The target is ribosome hibernation promoting factor from Myxococcota, possibly a single domain of it.

Target sequence: MEIQHTAKDFELTDAIRGYAEEKFGKACSQLDGFSGIRLHLTYEQIGHSNHGDNQGCTAILFVPNSEPLKAEEATSDLYATIDAAAKDIERQVRRYREKHIERQQRGG

Starting nanobody, numbered sequentially: QVQLQESGGGLVQAGGSLRLSCAASGNTDSIYFMGWYRQAPGKEREFVAGIREGGIDYADSVKGRFTISRDNAKNTVYLQMNSLKPEDTAVYYCAAPEPNSNTEYWGQGTQVTVSS

The two are predicted to dock like this:
């Protein structure tokens, strides 16, 4: 899976980038057999320079035969923001995978 | 302004244990994340474990074997590495990004070598 990182108005640290790649790689692991999967991650310091929920992350996952899957999160801790965005993407990937392959194992 | 110093690396037989330390000097309460990364020769640096006020995360390859912890009084993060495998052989680095900022610091690294 190709992962593109874009940081608005700041430079993404290597530590954060490596963390994000691990978390989103895991979140999208149900798509490992798919071709044409691309993930765009956008990071933003929102409005309140040093306070509040100023660490934003937008994840846009491009998948075959569907609208992109999108997560938007913001907290005061970019690592927590990445966790939340990755968890949201994971939930959407599960639903996408079920629809795409019509799994017989959709046991309620 | 922040200096990171790793220690505790060495040579160990497979199945053995090591405890790494990362001490931060010049540290303030503004450091909200400290993490361990590793790099084997010819490979890219990879995430191992991270700790912040909101939680702890591990790479899948080390989950259940490695434990990260923090001593806030000493501004030190520890990585307890159990059930070591030859695949864990690498230079281990710690990182501490500044809170609400895009600045980061890396330590100089400590070598871990696991013999079979």
């Amino acid at each position: 899976m190709e992962i593109q990182h874009t940081a608005k108005d700041f430079e993404l640290t290597d530590a954060i980038r490596g963390y994000a790649e691990e978390k989103f790689g895991k979140a999208c692991s149900q798509l490992d057999g798919f071709s044409g999967i691309r993930l765009h991650l956008t990071y933003e310091q929102i409005g309140h320079s040093n306070h509040g929920d100023n660490q934003g992350c937008t994840a846009i996952l491009f998948v075959p035969n569907s609208e992109p899957l999108k997560a938007e999160e913001a907290t005061s801790d970019l690592y927590a923001t990445i966790d939340a965005a990755a968890k949201d993407i994971e939930r959407q990937v599960r639903r996408y995978r079920e629809k795409h392959i019509e799994r017989q194992q959709r046991g309620g | 302004q922040v200096q990171l110093q790793e220690s505790g690396g060495g040579l160990v037989q497979a199945g053995g244990s090591l405890r790494l330390s990362c001490a931060a000097s010049g540290n303030t309460d503004s450091i909200y994340f400290m993490g361990w990364y590793r790099q084997a020769p010819g490979k890219e640096r990879e995430f191992v474990a991270g700790i912040r006020e909101g939680g702890i995360d591990y790479a899948d390859s080390v989950k259940g074997r490695f434990t990260i912890s923090r001593d806030n009084a000493k501004n030190t993060v520890y990585l307890q590495m159990n059930s070591l495998k030859p695949e864990d052989t690498a230079v281990y680095y710690c990182a501490a990004p500044e809170p609400n900022s895009n600045t980061e610091y890396w330590g100089q690294g400590t070598q871990v070598t696991v013999s079979s």

Every structure and binding change here is predicted by a computational model, not measured.

## Trial 1: A59V and P97V

Problem: The starting nanobody has no reliable pose, so its contacts are unknown. Does valine help at CDR2's A59 and CDR3's P97?

Solution: Predicted affinity decreases, and the start remains the incumbent. The pose is still uncertain, leaving no contacts to explain why.

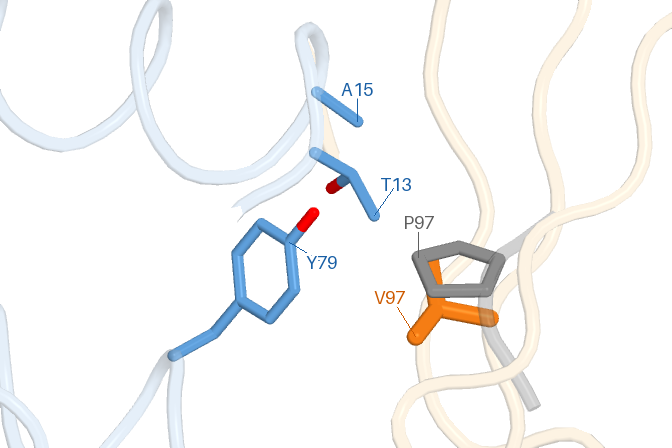
P97V near target T13, A15 and Y79, with the old side chain gray, the new orange and target residues blue. In every panel, a dashed line is a polar contact in that particular model; the description keeps to bonds found in a majority of the models.

## Trial 2: N102T

Problem: CDR3's N102 has no known partners. What does a branched, polar threonine do here?

Solution: Predicted affinity hardly moves, and no clear pose emerges. The edit is dropped.

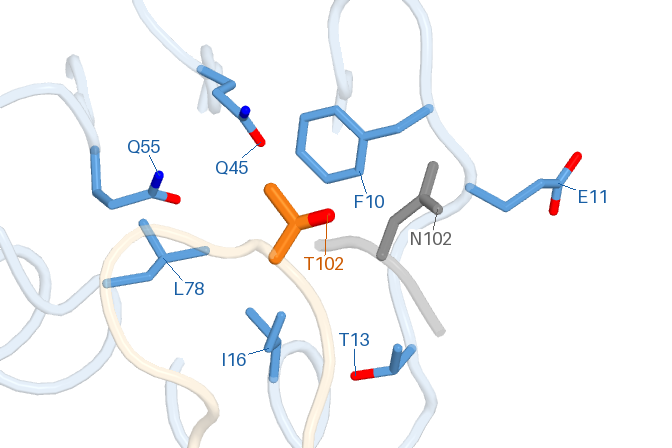
N102T near target T13, Q45 and Q55.

## Trial 3: A59T

Problem: What if the still unplaced A59 becomes threonine, adding a hydroxyl?

Solution: Predicted affinity increases, making this the incumbent. A pose emerges in which T59 hydrogen-bonds to E22 on a target helix, which may help settle this arrangement.

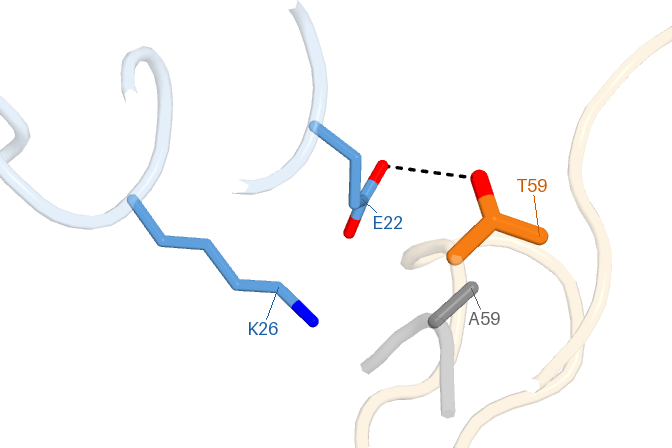
A59T beside target E22 and K26.

## Trial 4: P99I

Problem: CDR3's P99 grazes target S76. Does isoleucine suit that spot?

Solution: The edit lowers predicted affinity and is discarded. The pose turns uncertain, which the loss of so faint a contact doesn't explain.

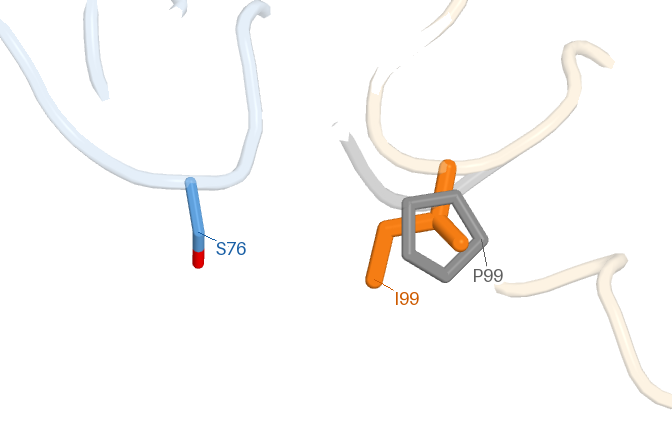
P99I beside target S76.

## Trial 5: N100A

Problem: CDR3's N100 rests against target N50, H51 and N54, and hydrogen-bonds to N54 and G52's backbone. Its own backbone bonds to target Q55 and S76. What happens with alanine?

Solution: Predicted affinity decreases sharply, and the incumbent stays. No dependable pose remains, probably because this arrangement relies on the amide's hydrogen bonds.

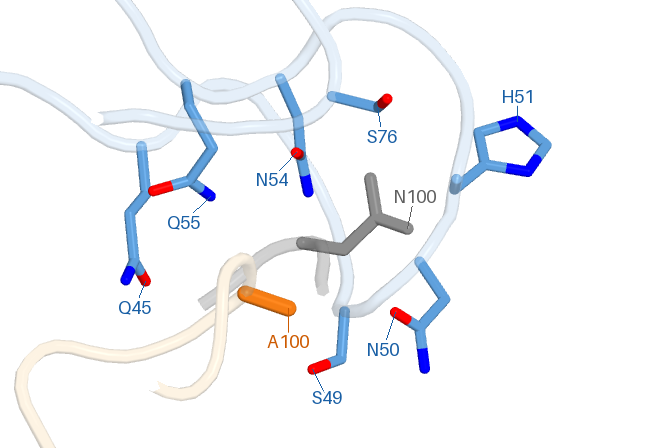
N100A among target N50, H51, N54 and Q55.

## Trial 6: T59A, P97G and E104D

Problem: T59 hydrogen-bonds to target E22. In CDR3, P97 lies against target D77 and Y79, while E104 bonds to T13 and Y79 and also touches A15 and I16. How do smaller residues fare at all three?

Solution: A large increase in predicted affinity carries all three forward. A59 and G97 only brush their former partners E22 and Y79, while D104 hydrogen-bonds to the backbone of target D14 and A15.

Binder Y37, R52 and D60 gain contacts with target G18, Y79 and E22 respectively, and N100 lets go of N50, G52 and N54. The interface seems to have shifted, though no edit can take sole credit.

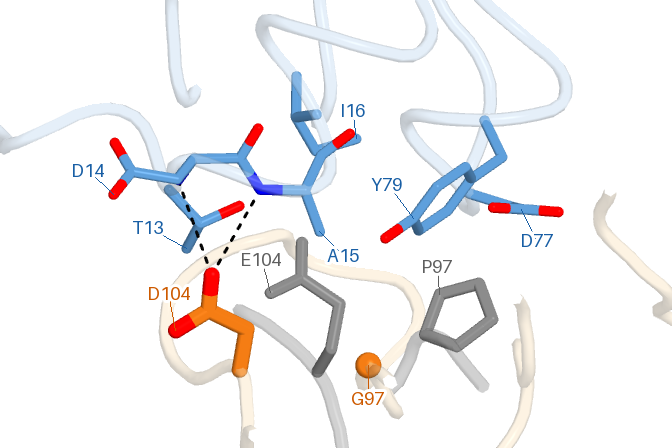
E104D and P97G near target T13, D14, A15 and Y79.

## Trial 7: Y32W

Problem: CDR1's Y32 presses against target D77 and hydrogen-bonds to it. How does tryptophan compare?

Solution: Predicted affinity is essentially unchanged, so tyrosine stays. W32 keeps the packing without the bond, suggesting that bond is dispensable.

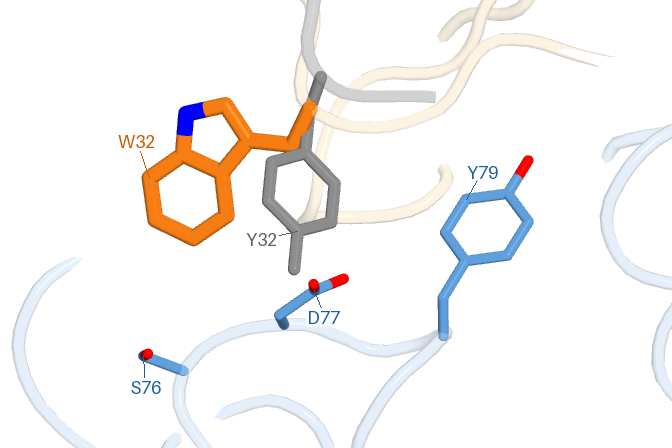
Y32W beside target D77 and Y79.

## Trial 8: P99V, S101L and T103V

Problem: P99 now sits against target D77 and pairs backbones with L78. S101 touches target I16 and L78, and T103 skims T13. What does a more hydrophobic CDR3 do?

Solution: Predicted affinity falls steeply, and the set is rejected. The pose becomes unreliable. Leucine may crowd position 101, but the edits can't be separated.

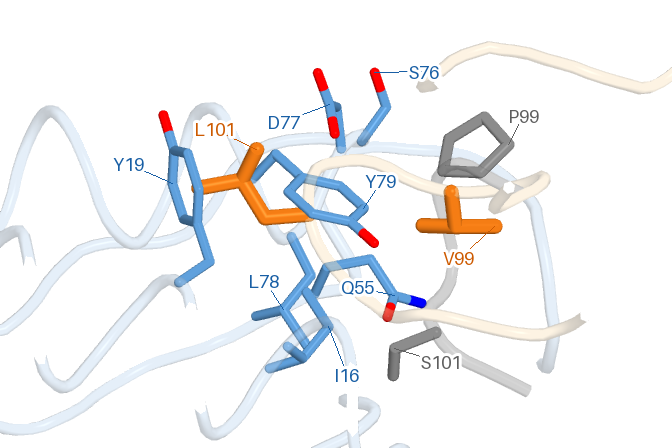
S101L and P99V, overlaid on the incumbent's pose, near target I16, D77 and L78.

## Trial 9: F33L, N100H and D104T

Problem: CDR1's F33 lies against target Y19 and Y79, N100 brushes Q45 and Q55, and D104 bonds to the D14 and A15 backbone. What follows from replacing all three?

Solution: The incumbent holds, as predicted affinity decreases greatly. No trustworthy pose survives. Losing the aromatic ring or the carboxylate could matter, but neither is isolated here.

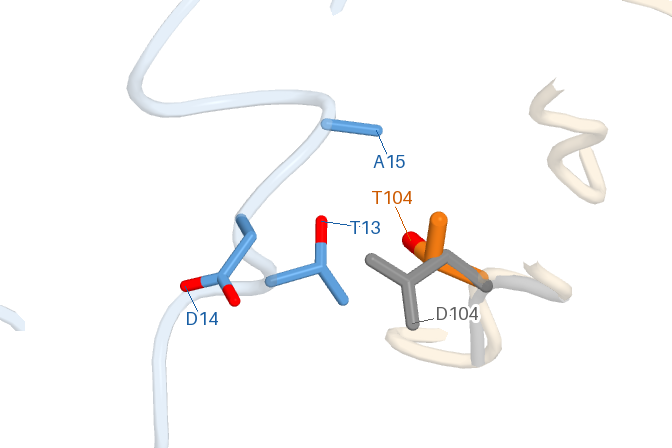
D104T, overlaid on the incumbent's pose, beside target T13, D14 and A15.

## Trial 10: F33Y

Problem: F33 touches both target tyrosines, Y19 and Y79. What does an added hydroxyl do?

Solution: Predicted affinity decreases, so phenylalanine stays. Y33 contacts only Y79, perhaps because the longer, more polar side chain fits this aromatic patch less well.

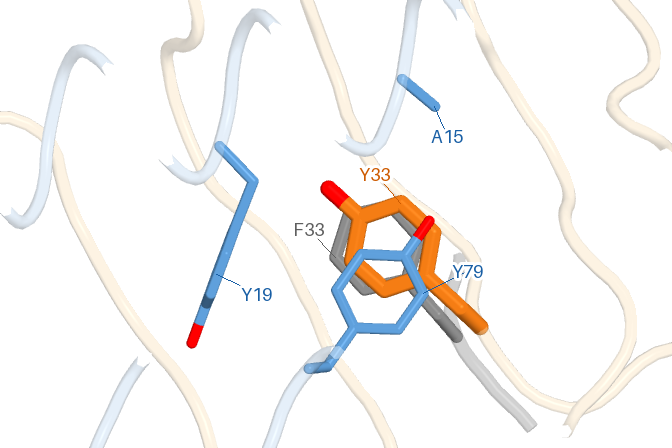
F33Y near target Y19 and Y79.

## Trial 11: S101G

Problem: S101 nestles against target I16 and L78. What happens without its side chain?

Solution: Predicted affinity rises, and glycine joins the incumbent. G101 trades that packing for a backbone hydrogen bond to target T13. Its small size and flexibility probably let the loop reach this position.

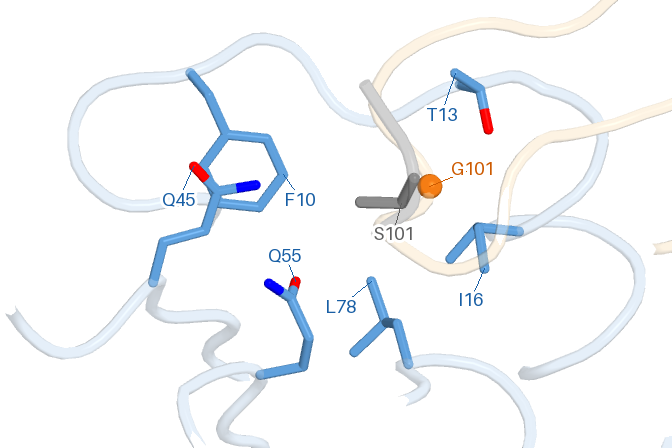
S101G near target T13, I16 and L78.

## Trial 12: R52L

Problem: CDR2's R52 forms salt bridges with target D77 and D83 and lies along Y79 and A80. How does leucine fare?

Solution: There is a large decrease in predicted affinity, so arginine stays. The pose is no longer credible. Leucine cannot pair with the aspartates, which likely removes an anchor.

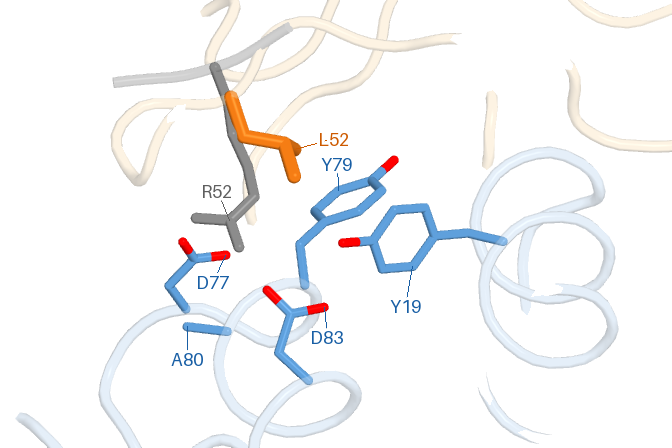
R52L, overlaid on the incumbent's pose, near target D77, Y79 and D83.

## Trial 13: N100S

Problem: N100 lightly touches target Q45, Q55 and L78. Does a shorter serine matter?

Solution: Predicted affinity holds steady, and the edit isn't kept. S100 makes the same faint contacts, so the amide that mattered in trial 5 seems unnecessary in this pose.

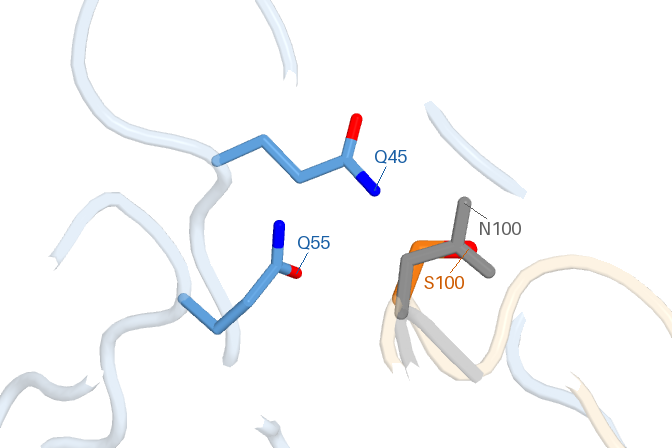
N100S beside target Q45 and Q55.

## Trial 14: Y32I, D57P and D104E

Problem: Y32 bonds to target D77, and D104 to the D14 and A15 backbone. CDR2's D57 bonds to target Y19 and forms a salt bridge with K23, but sits near like-charged D83. What does changing all three do?

Solution: Predicted affinity goes down, and none is retained. I32 packs against target D77 and Y79, P57 against Y19 and K23, and E104 against T13 alone. Their hydrogen bonds and salt bridge vanish, as do binder contacts with target E22, K26 and Q45. Together, these losses probably outweigh the relieved repulsion.

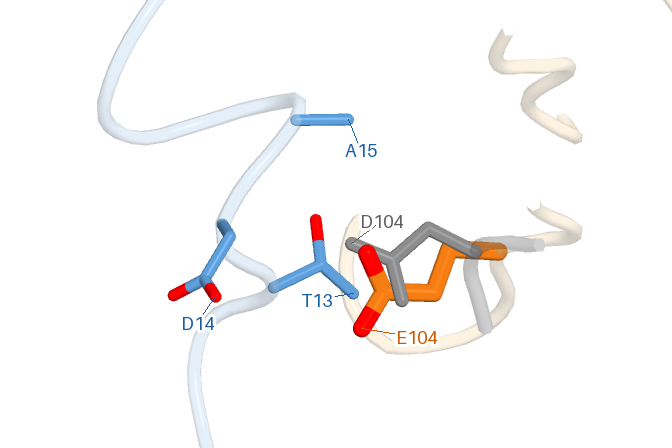
D104E beside target T13, D14 and A15.

## Trial 15: D104K

Problem: D104 touches target T13 and A15 and bonds to the backbone where a helix begins, at D14 and A15. What does reversing its charge do?

Solution: Predicted affinity plunges, and aspartate stays. The pose cannot be trusted. A helix's first turn exposes backbone NH groups and a partial positive charge, which likely suit a short carboxylate far better than lysine.

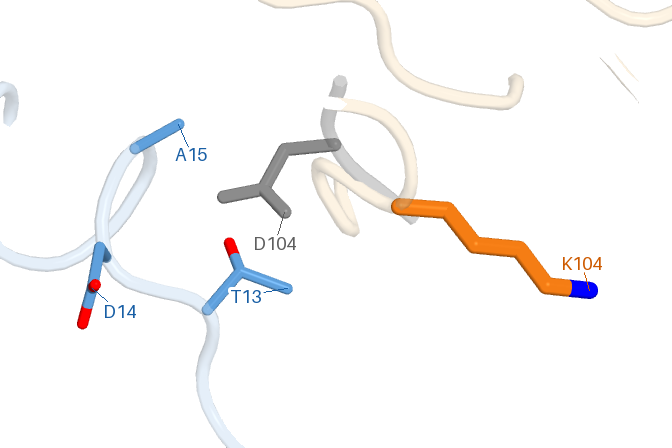
D104K, overlaid on the incumbent's pose, beside target T13, D14 and A15.

## Trial 16: E98N

Problem: CDR3's E98 only grazes target Y79. How does a shorter, neutral asparagine do?

Solution: Predicted affinity increases, giving a new incumbent. N98 is just as peripheral, while N100 settles against target Q55 and N102 loses a bond to Q45. These contacts don't clearly explain the gain, though shedding negative charge near an acidic surface may help.

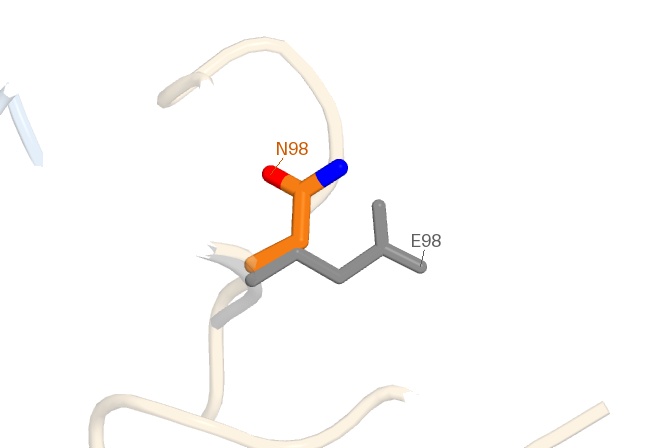
E98N, with no target residue close enough to draw.

## Trial 17: F33L

Problem: F33 still meets target Y19 and Y79. What does leucine do on its own?

Solution: The result is lower predicted affinity, and the edit is dropped. Like tyrosine, L33 touches only Y79. Phenylalanine's flat, nonpolar ring seems the best match among the three.

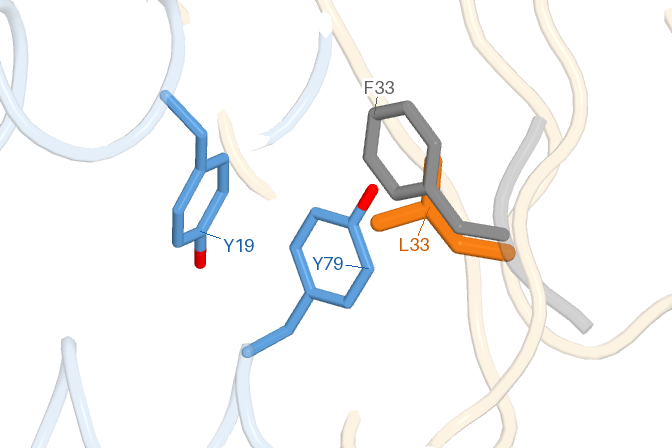
F33L near target Y19 and Y79.

## Trial 18: P99I and N100A

Problem: P99 rests on target D77 and pairs backbones with L78, while N100 touches and hydrogen-bonds to Q55. What do isoleucine and alanine do together?

Solution: Predicted affinity increases, and both are kept. I99 preserves proline's contacts, and A100 merely brushes target Q55 and L78, so the contacts offer little explanation. Each edit hurt alone in the earlier pose, suggesting their effects depend on the surrounding loop or on each other.

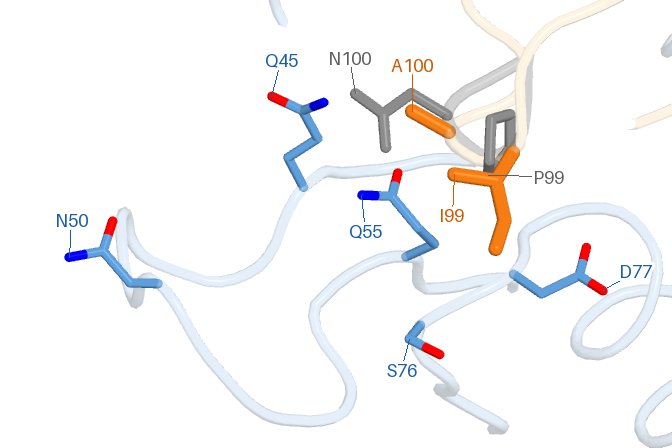
P99I and N100A near target Q55, S76 and D77.

## What the predictions favor

The best design comes from trial 18, with a confidently modelled interface and far higher predicted affinity than the start. It carries P97G, E98N, P99I, N100A, S101G and E104D, all in CDR3.

Final sequence: QVQLQESGGGLVQAGGSLRLSCAASGNTDSIYFMGWYRQAPGKEREFVAGIREGGIDYADSVKGRFTISRDNAKNTVYLQMNSLKPEDTAVYYCAAGNIAGNTDYWGQGTQVTVSS

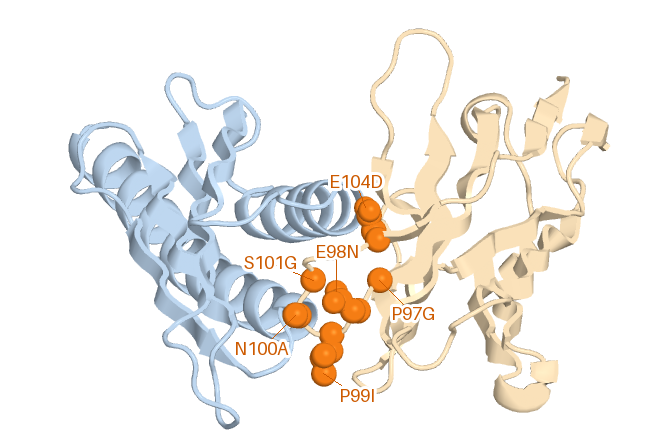
The final complex, with the target pale blue, the binder pale orange and side chains that differ from the start as orange spheres.

The predictions favor arginine at binder position 52, bridging target D77 and D83, and aspartate at 104, meeting the helix backbone at D14 and A15. They prefer phenylalanine at 33, against target Y79, although its Y19 contact is absent from the final model. At 32, either tyrosine or tryptophan can cover target D77.

CDR3 does best with glycine at 101 and neutral asparagine at 98, and the backbones of 99 and 101 bond to target L78 and T13. Along the target helix, binder D57 and D60 pair with K23 and K26, and A59 touches E22. Framework Y37, F47 and W106, never edited, supply aromatic packing between target D14 and E22.

The changes to avoid are, above all, leucine at 52 and lysine at 104, followed by tyrosine or leucine at 33. Verdicts at 59, 99 and 100 depend on context, so those positions are worth retesting whenever the pose shifts.